# Side-chain swaps in a nanobody against an Imm30 family immunity protein

A tryptophan on a helix, surrounded by a largely acidic surface, is the landmark of this site on an Imm30 family immunity protein from Bacillaceae. The binder is a nanobody, numbered sequentially along its chain rather than by an antibody scheme. All structures and binding changes here are computed, not measured.

Target: MDYTDVIHRLKDNRLMHSEQEIILFEEALEEVANTNDDHLIGQLMDVLDDETEQEEVMWGLIHIHTIEYLSGFSPKRGLKQMIAAVPMNIEKSREWMVILHYRILNHDDYRNLFIEALKEADIICKSVVLNLLEDIKDDNPSDFTDKVEEVKKGLCT

Starting nanobody: QVQLVESGGGLVQAGGSLRLSCTASGRTINGFNMAWFRQAPGKERDRVSAIRLSGRYTWYHDSVKGRFTISRDNAKNTVYLQMNSLKPEDTAVYYCAARDARYGYPDSEYGYWGQGTQVTVSS

Besides that tryptophan, Trp59, the target offers Ile99 and Tyr102, with acidic groups such as Asp50, Glu95, Asp139 and Asp143 around them. Each step makes a swap in the reference, meaning the best design so far.

## Step 1: Gly31→Gln

Gly31 in the nanobody's CDR1 only grazes target Tyr102 and Asn140. The variant is predicted to bind neither more nor less strongly, so the reference stands.

Glutamine packs against both residues and hydrogen-bonds to target Asn140 and Asp143. Meanwhile, the binder loses contacts with target Glu55 and Glu56, which may cancel the gain.

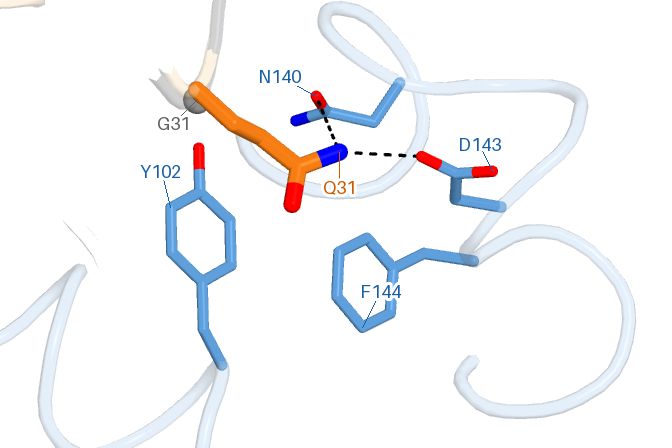
Gly31→Gln beside target Tyr102, Asn140, Asp143 and Phe144, with the old side chain gray, the new one orange and target residues blue. The close-ups each come from a single predicted structure, whose polar contacts are dashed; the description keeps to bonds found in a majority of the models.

## Step 2: Asn30→Gly

Asn30 in CDR1 rests against target Asp139 and hydrogen-bonds to its backbone. The predicted verdict on this swap is unfavorable.

Glycine only brushes target Tyr102, Asp139 and Asn140. Binder Gly31 gains a backbone hydrogen bond to Asn140, but that apparently cannot replace the amide's hold on the target loop.

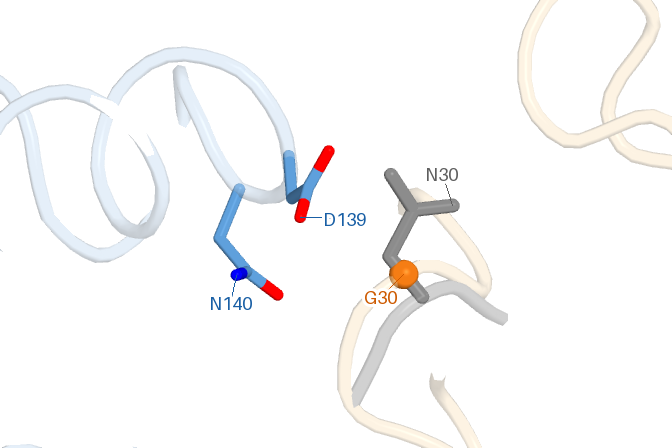
Asn30→Gly with target Asp139 and Asn140.

## Step 3: Tyr105→Leu

Tyr105 in CDR3 makes glancing contact with target His63 and Arg103. Applied to the reference, leucine is predicted to disfavor binding.

It touches the same residues just as lightly, while binder Arg102 stops packing on target Asp143. The ring may help position CDR3, though the local contacts don't explain the loss.

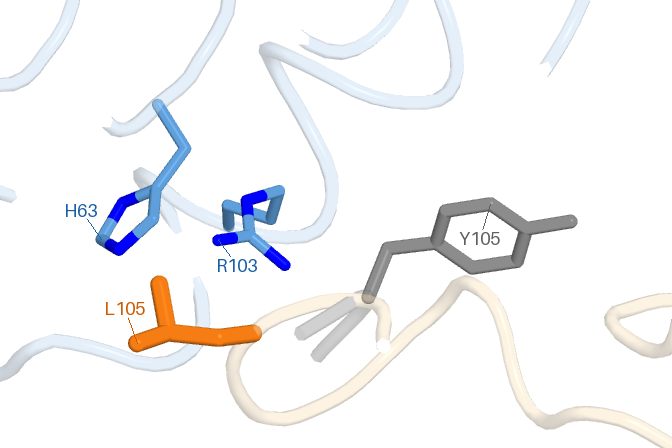
Tyr105→Leu near target His63 and Arg103, with the old binder overlaid on the new pose.

## Step 4: Arg102→Val

Binder Arg102 in CDR3 lies against target Tyr102, Asp143 and Phe144. It forms a salt bridge with Asp143 and hydrogen-bonds to target Asn140 and, through its backbone, Asn106. Following the swap, the modelled complex is less stable.

Valine keeps only the packing on Tyr102, and binder Tyr103 trades its hydrogen bond to Asp143 for one to Asn106. Arginine probably suits this spot because its long chain can lie along aromatic rings while delivering a positive charge to the acid.

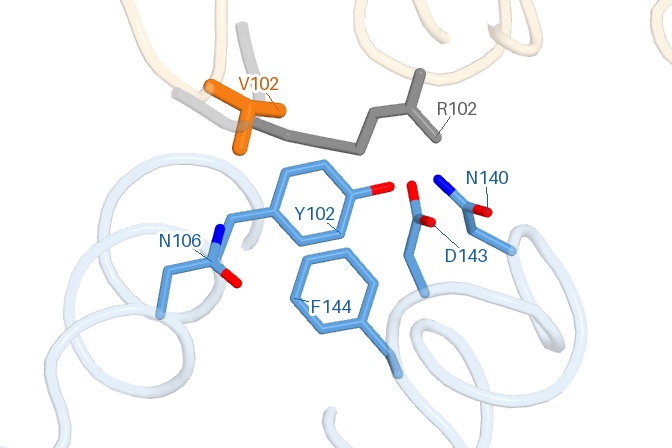
Arg102→Val with target Tyr102, Asn106, Asn140, Asp143 and Phe144.

## Step 5: Tyr103→Glu

Binder Tyr103 in CDR3 leans on target Asn106 and hydrogen-bonds to Asp143. The computed effect on binding is neutral, and the swap is not kept.

Glutamate sits loosely by target Arg103 and Asn106. Binder Ala101 and Arg52 gain packing on target Ile99 and Asp50, respectively. Either these compensate or the tyrosine contributes less than its contacts suggest.

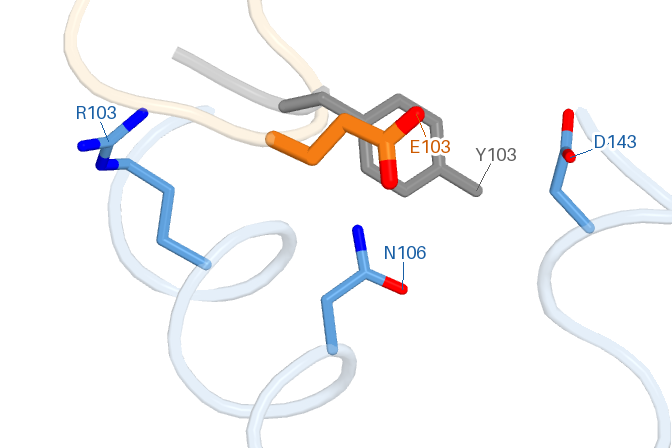
Tyr103→Glu with target Arg103, Asn106 and Asp143.

## Step 6: Ala101→Leu

Ala101 in CDR3 just reaches target Trp59, Ile99 and Tyr102. The leucine variant is the stronger predicted binder and becomes the reference.

Leucine packs against Ile99, and binder Leu53 settles onto target Glu95. The larger nonpolar side chain likely covers hydrophobic surface that alanine's methyl group leaves open.

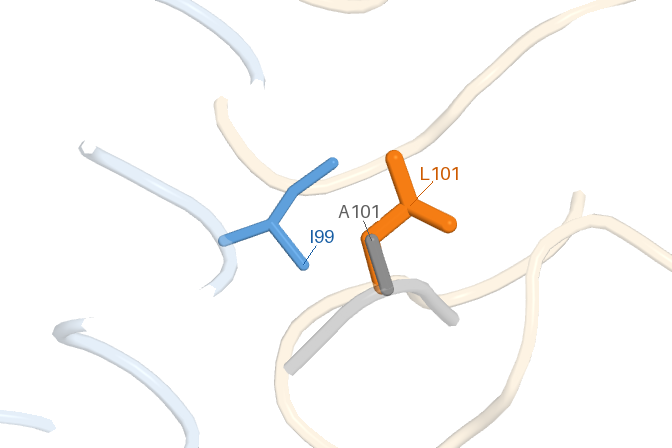
Ala101→Leu beside target Ile99.

## Step 7: Ser54→Asp

Ser54 in CDR2 sits against target Glu95 and hydrogen-bonds to it through both backbone and hydroxyl. The predicted verdict is strongly unfavorable.

Those bonds disappear, and aspartate places a negative charge next to the glutamate. Losing a hydrogen-bond donor while adding repulsion plausibly accounts for the size of the drop.

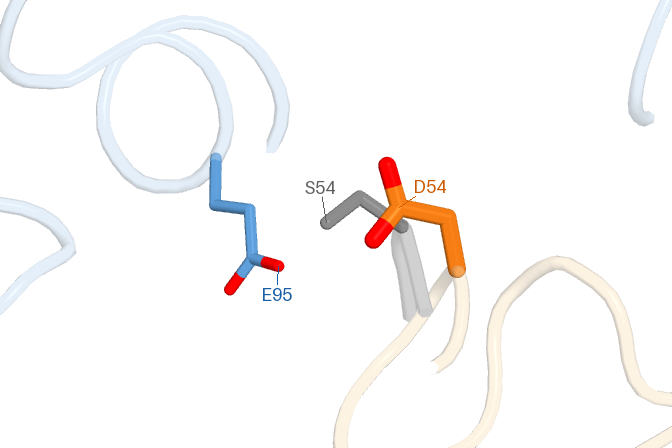
Ser54→Asp beside target Glu95.

## Step 8: Met34→Leu

Met34 in CDR1 has no consistent contact with the target. Applied to the reference, leucine is predicted to favor binding, so it is carried forward alongside Leu101.

Leu34 also stays off the target. Binder Leu101 gains packing on target Tyr102, while binder Arg27 loses its salt bridge to Asp143. Position 34 usually faces a nanobody's core, so the benefit may come indirectly from how the loops are supported.

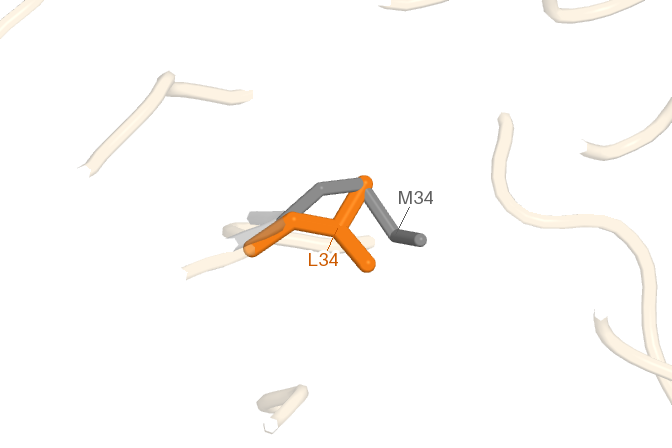
Met34→Leu, with no target residue near enough to draw.

## Step 9: Leu101→Ser

In the reference, binder Leu101 now nestles against target Trp59, Ile99 and Tyr102. With serine, the complex is predicted to be less stable.

Only the Tyr102 contact survives. Both alanine and serine fare worse than leucine here, which suggests that this patch rewards nonpolar bulk.

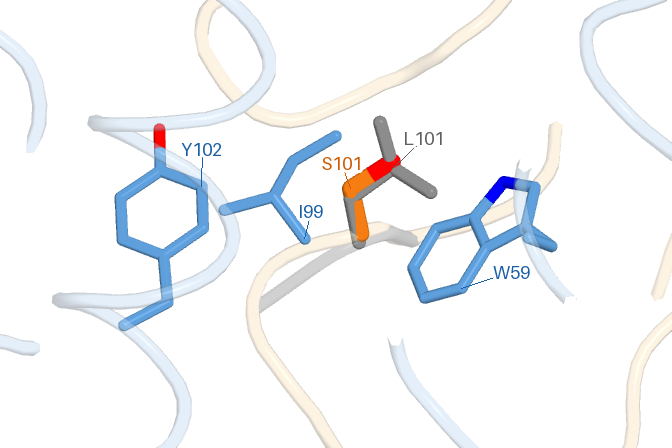
Leu101→Ser with target Trp59, Ile99 and Tyr102.

## Step 10: Tyr57→Leu

Tyr57 in CDR2 spans target Asp50, Glu51 and Glu95. The effect of the swap is a large reduction in predicted binding.

Leucine reaches only Asp50, and a new salt bridge from binder Arg56 to Glu51 does not rescue it. A broad ring with a polar tip seems better suited to this acidic surface than a shorter aliphatic branch.

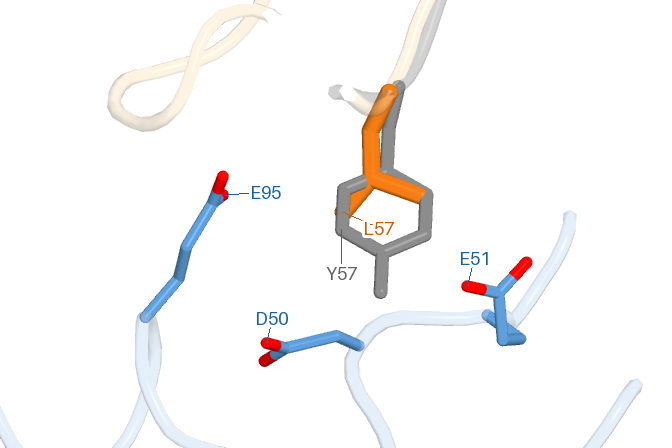
Tyr57→Leu with target Asp50, Glu51 and Glu95.

## Step 11: Gly55→Phe

Binder Gly55 in CDR2 is at the edge of contact with target Glu95. The phenylalanine variant is a much weaker binder in the prediction.

The ring finds no stable partner on the target, and binder Ser54 loses its side-chain hydrogen bond to Glu95. Glycine permits backbone angles that other residues resist, so the swap may distort the turn that presents the serine.

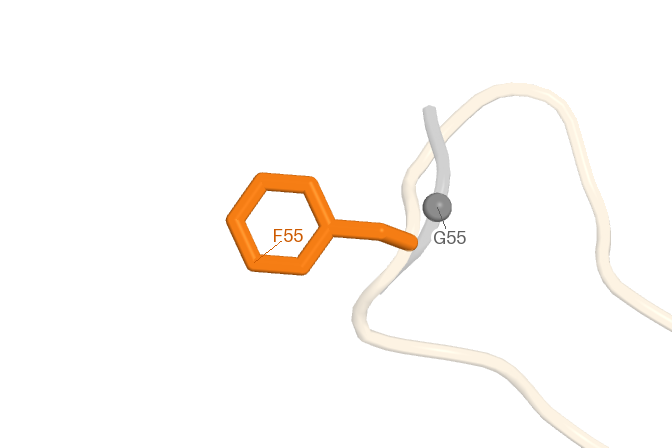
Gly55→Phe, with no target residue near enough to draw.

## Step 12: Arg52→Lys

Binder Arg52 in CDR2 hydrogen-bonds to the backbone of target Asp50, lies against Glu55 and forms a salt bridge with Glu95. For lysine, the computed verdict is unfavorable.

Lysine keeps the Asp50 and Glu55 contacts and adds a bond to the target Thr52 backbone, but the salt bridge goes. Binder Leu101 also slips off Trp59. Charge alone appears insufficient: arginine's wider guanidinium group can engage the loop and Glu95 together.

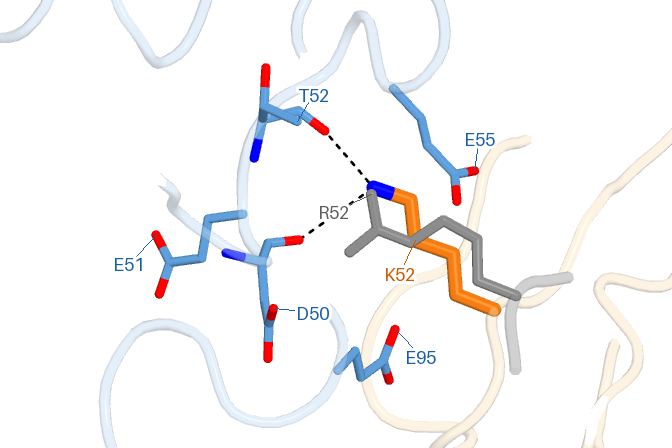
Arg52→Lys with target Asp50, Glu51, Thr52, Glu55 and Glu95.

## Step 13: Ser54→Gly

Binder Ser54 holds target Glu95 through packing and hydrogen bonds. Applied to the reference, glycine is expected to disfavor binding.

Gly54 makes no lasting target contact, and binder Leu101 again leaves Trp59. No charge is introduced, so the result suggests that serine's own interactions matter, beyond the repulsion seen with aspartate.

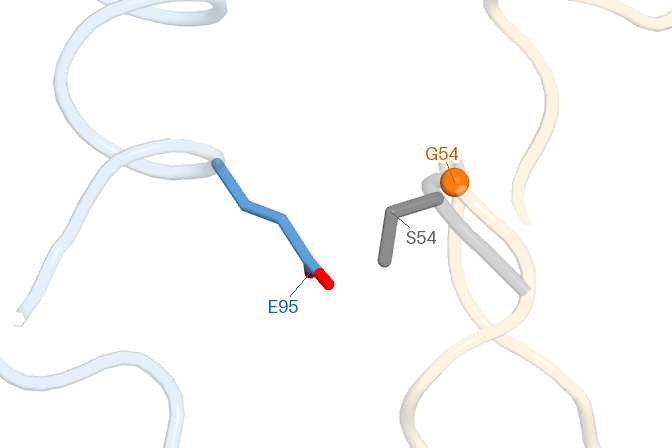
Ser54→Gly beside target Glu95.

## Step 14: Asn30→Leu

Binder Asn30 still donates its hydrogen bond to the backbone of target Asp139. Following this swap, the modelled complex is far less stable.

Leucine packs on Asp139 but cannot make that bond. Binder Arg102 loses its hydrogen bond to target Asn140, and binder Tyr103 lets go of Asp143. Both glycine and leucine lack the amide, and leucine's nonpolar bulk may further disturb this polar cluster.

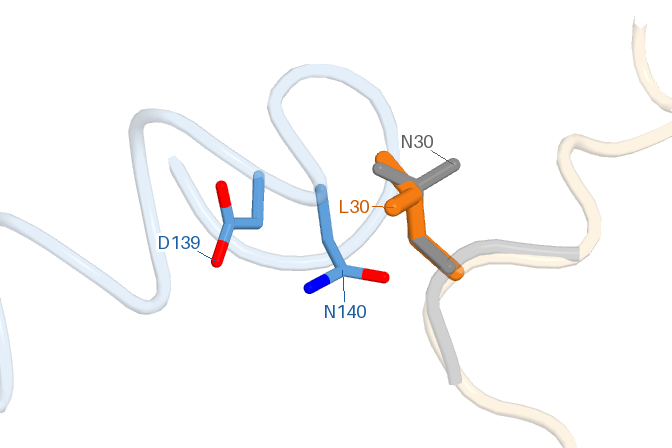
Asn30→Leu with target Asp139 and Asn140.

## Step 15: Pro106→Gly

Binder Pro106 in CDR3 rests on target Trp59, His63 and Arg103. Judged against the reference, the predicted effect is neutral, and proline stays.

Glycine gives up those contacts, and the binder Gly104 backbone loses its hydrogen bond to Arg103. Binder Arg99 gains packing on Trp59, which may make up the difference.

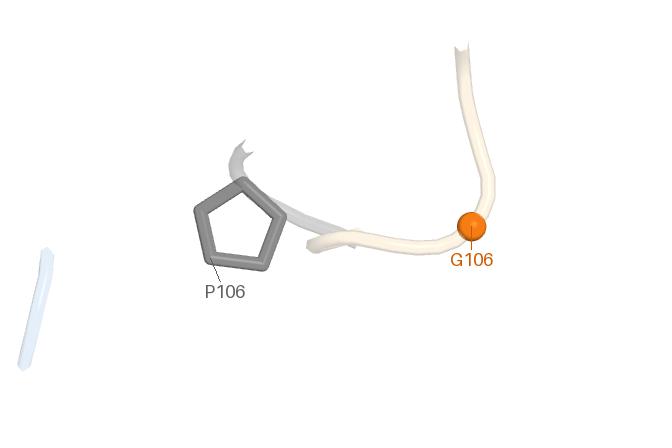
Pro106→Gly, with the old binder overlaid on the new pose and no target residue near enough to draw.

## Step 16: Leu53→Ser

Leu53 in CDR2 lies against target Glu95 and Val98. The serine variant is the weaker predicted binder.

Serine only skims Glu95. Polar contacts reshuffle around CDR1, and binder Leu101 loses Trp59. The likely cost is the missing nonpolar cover over this target helix.

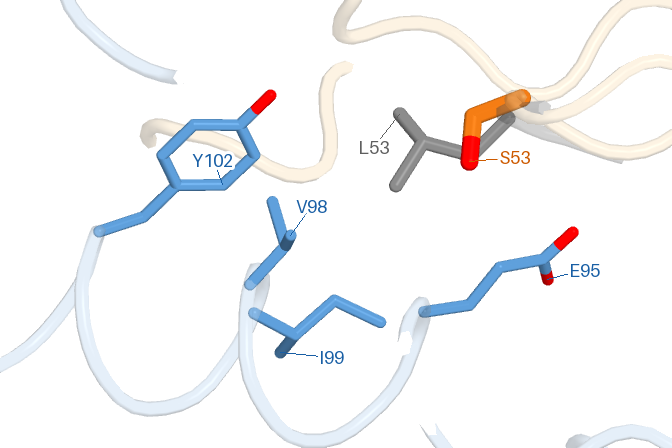
Leu53→Ser with target Glu95, Val98, Ile99 and Tyr102.

## Step 17: Ser54→Asn

Binder Ser54 offers both its hydroxyl and its backbone to target Glu95. The predicted verdict on asparagine is unfavorable.

It packs against Glu95 without forming the hydrogen bonds, although an amide could donate them. Aspartate, glycine and asparagine all lose these bonds, which points to a need for serine's short donor geometry.

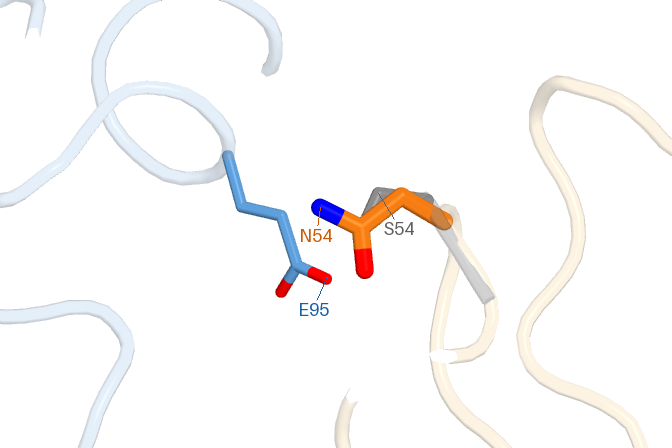
Ser54→Asn beside target Glu95.

## The resulting design

The best design is the reference from step 8, carrying Met34→Leu + Ala101→Leu. Its predicted binding is far better than the starting nanobody's, and its interface is modelled with confidence.

Final nanobody: QVQLVESGGGLVQAGGSLRLSCTASGRTINGFNLAWFRQAPGKERDRVSAIRLSGRYTWYHDSVKGRFTISRDNAKNTVYLQMNSLKPEDTAVYYCAARDLRYGYPDSEYGYWGQGTQVTVSS

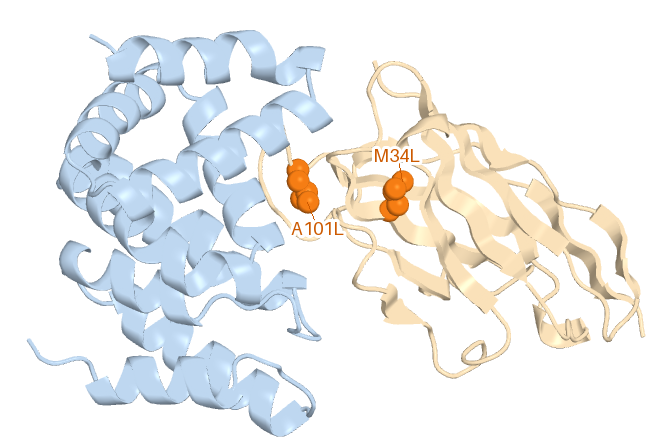
The final complex, with the target pale blue, the binder pale orange and the Met34→Leu + Ala101→Leu side chains as orange spheres.

## What this target wants from a binder

Around target Glu95, the predictions favor a precisely arranged CDR2: Arg52 for the salt bridge, Leu53 for nonpolar packing, Ser54 as a small donor, Gly55 in the turn and Tyr57 reaching across to target Asp50 and Glu51.

At the hydrophobic patch of target Trp59, Ile99 and Tyr102, they favor leucine over small residues at binder position 101. Near target Asp139, Asn140 and Asp143, they favor the amide of binder Asn30 and the long, charged side chain of binder Arg102. Binder Leu34 and Tyr105 are also preferred, possibly for loop support, while positions 31, 103 and 106 each tolerate the one swap tried.

The largest predicted penalties mark what to avoid in the binder: a negative charge at 54, a bulky ring at 55, and leucine in place of Tyr57 or Asn30.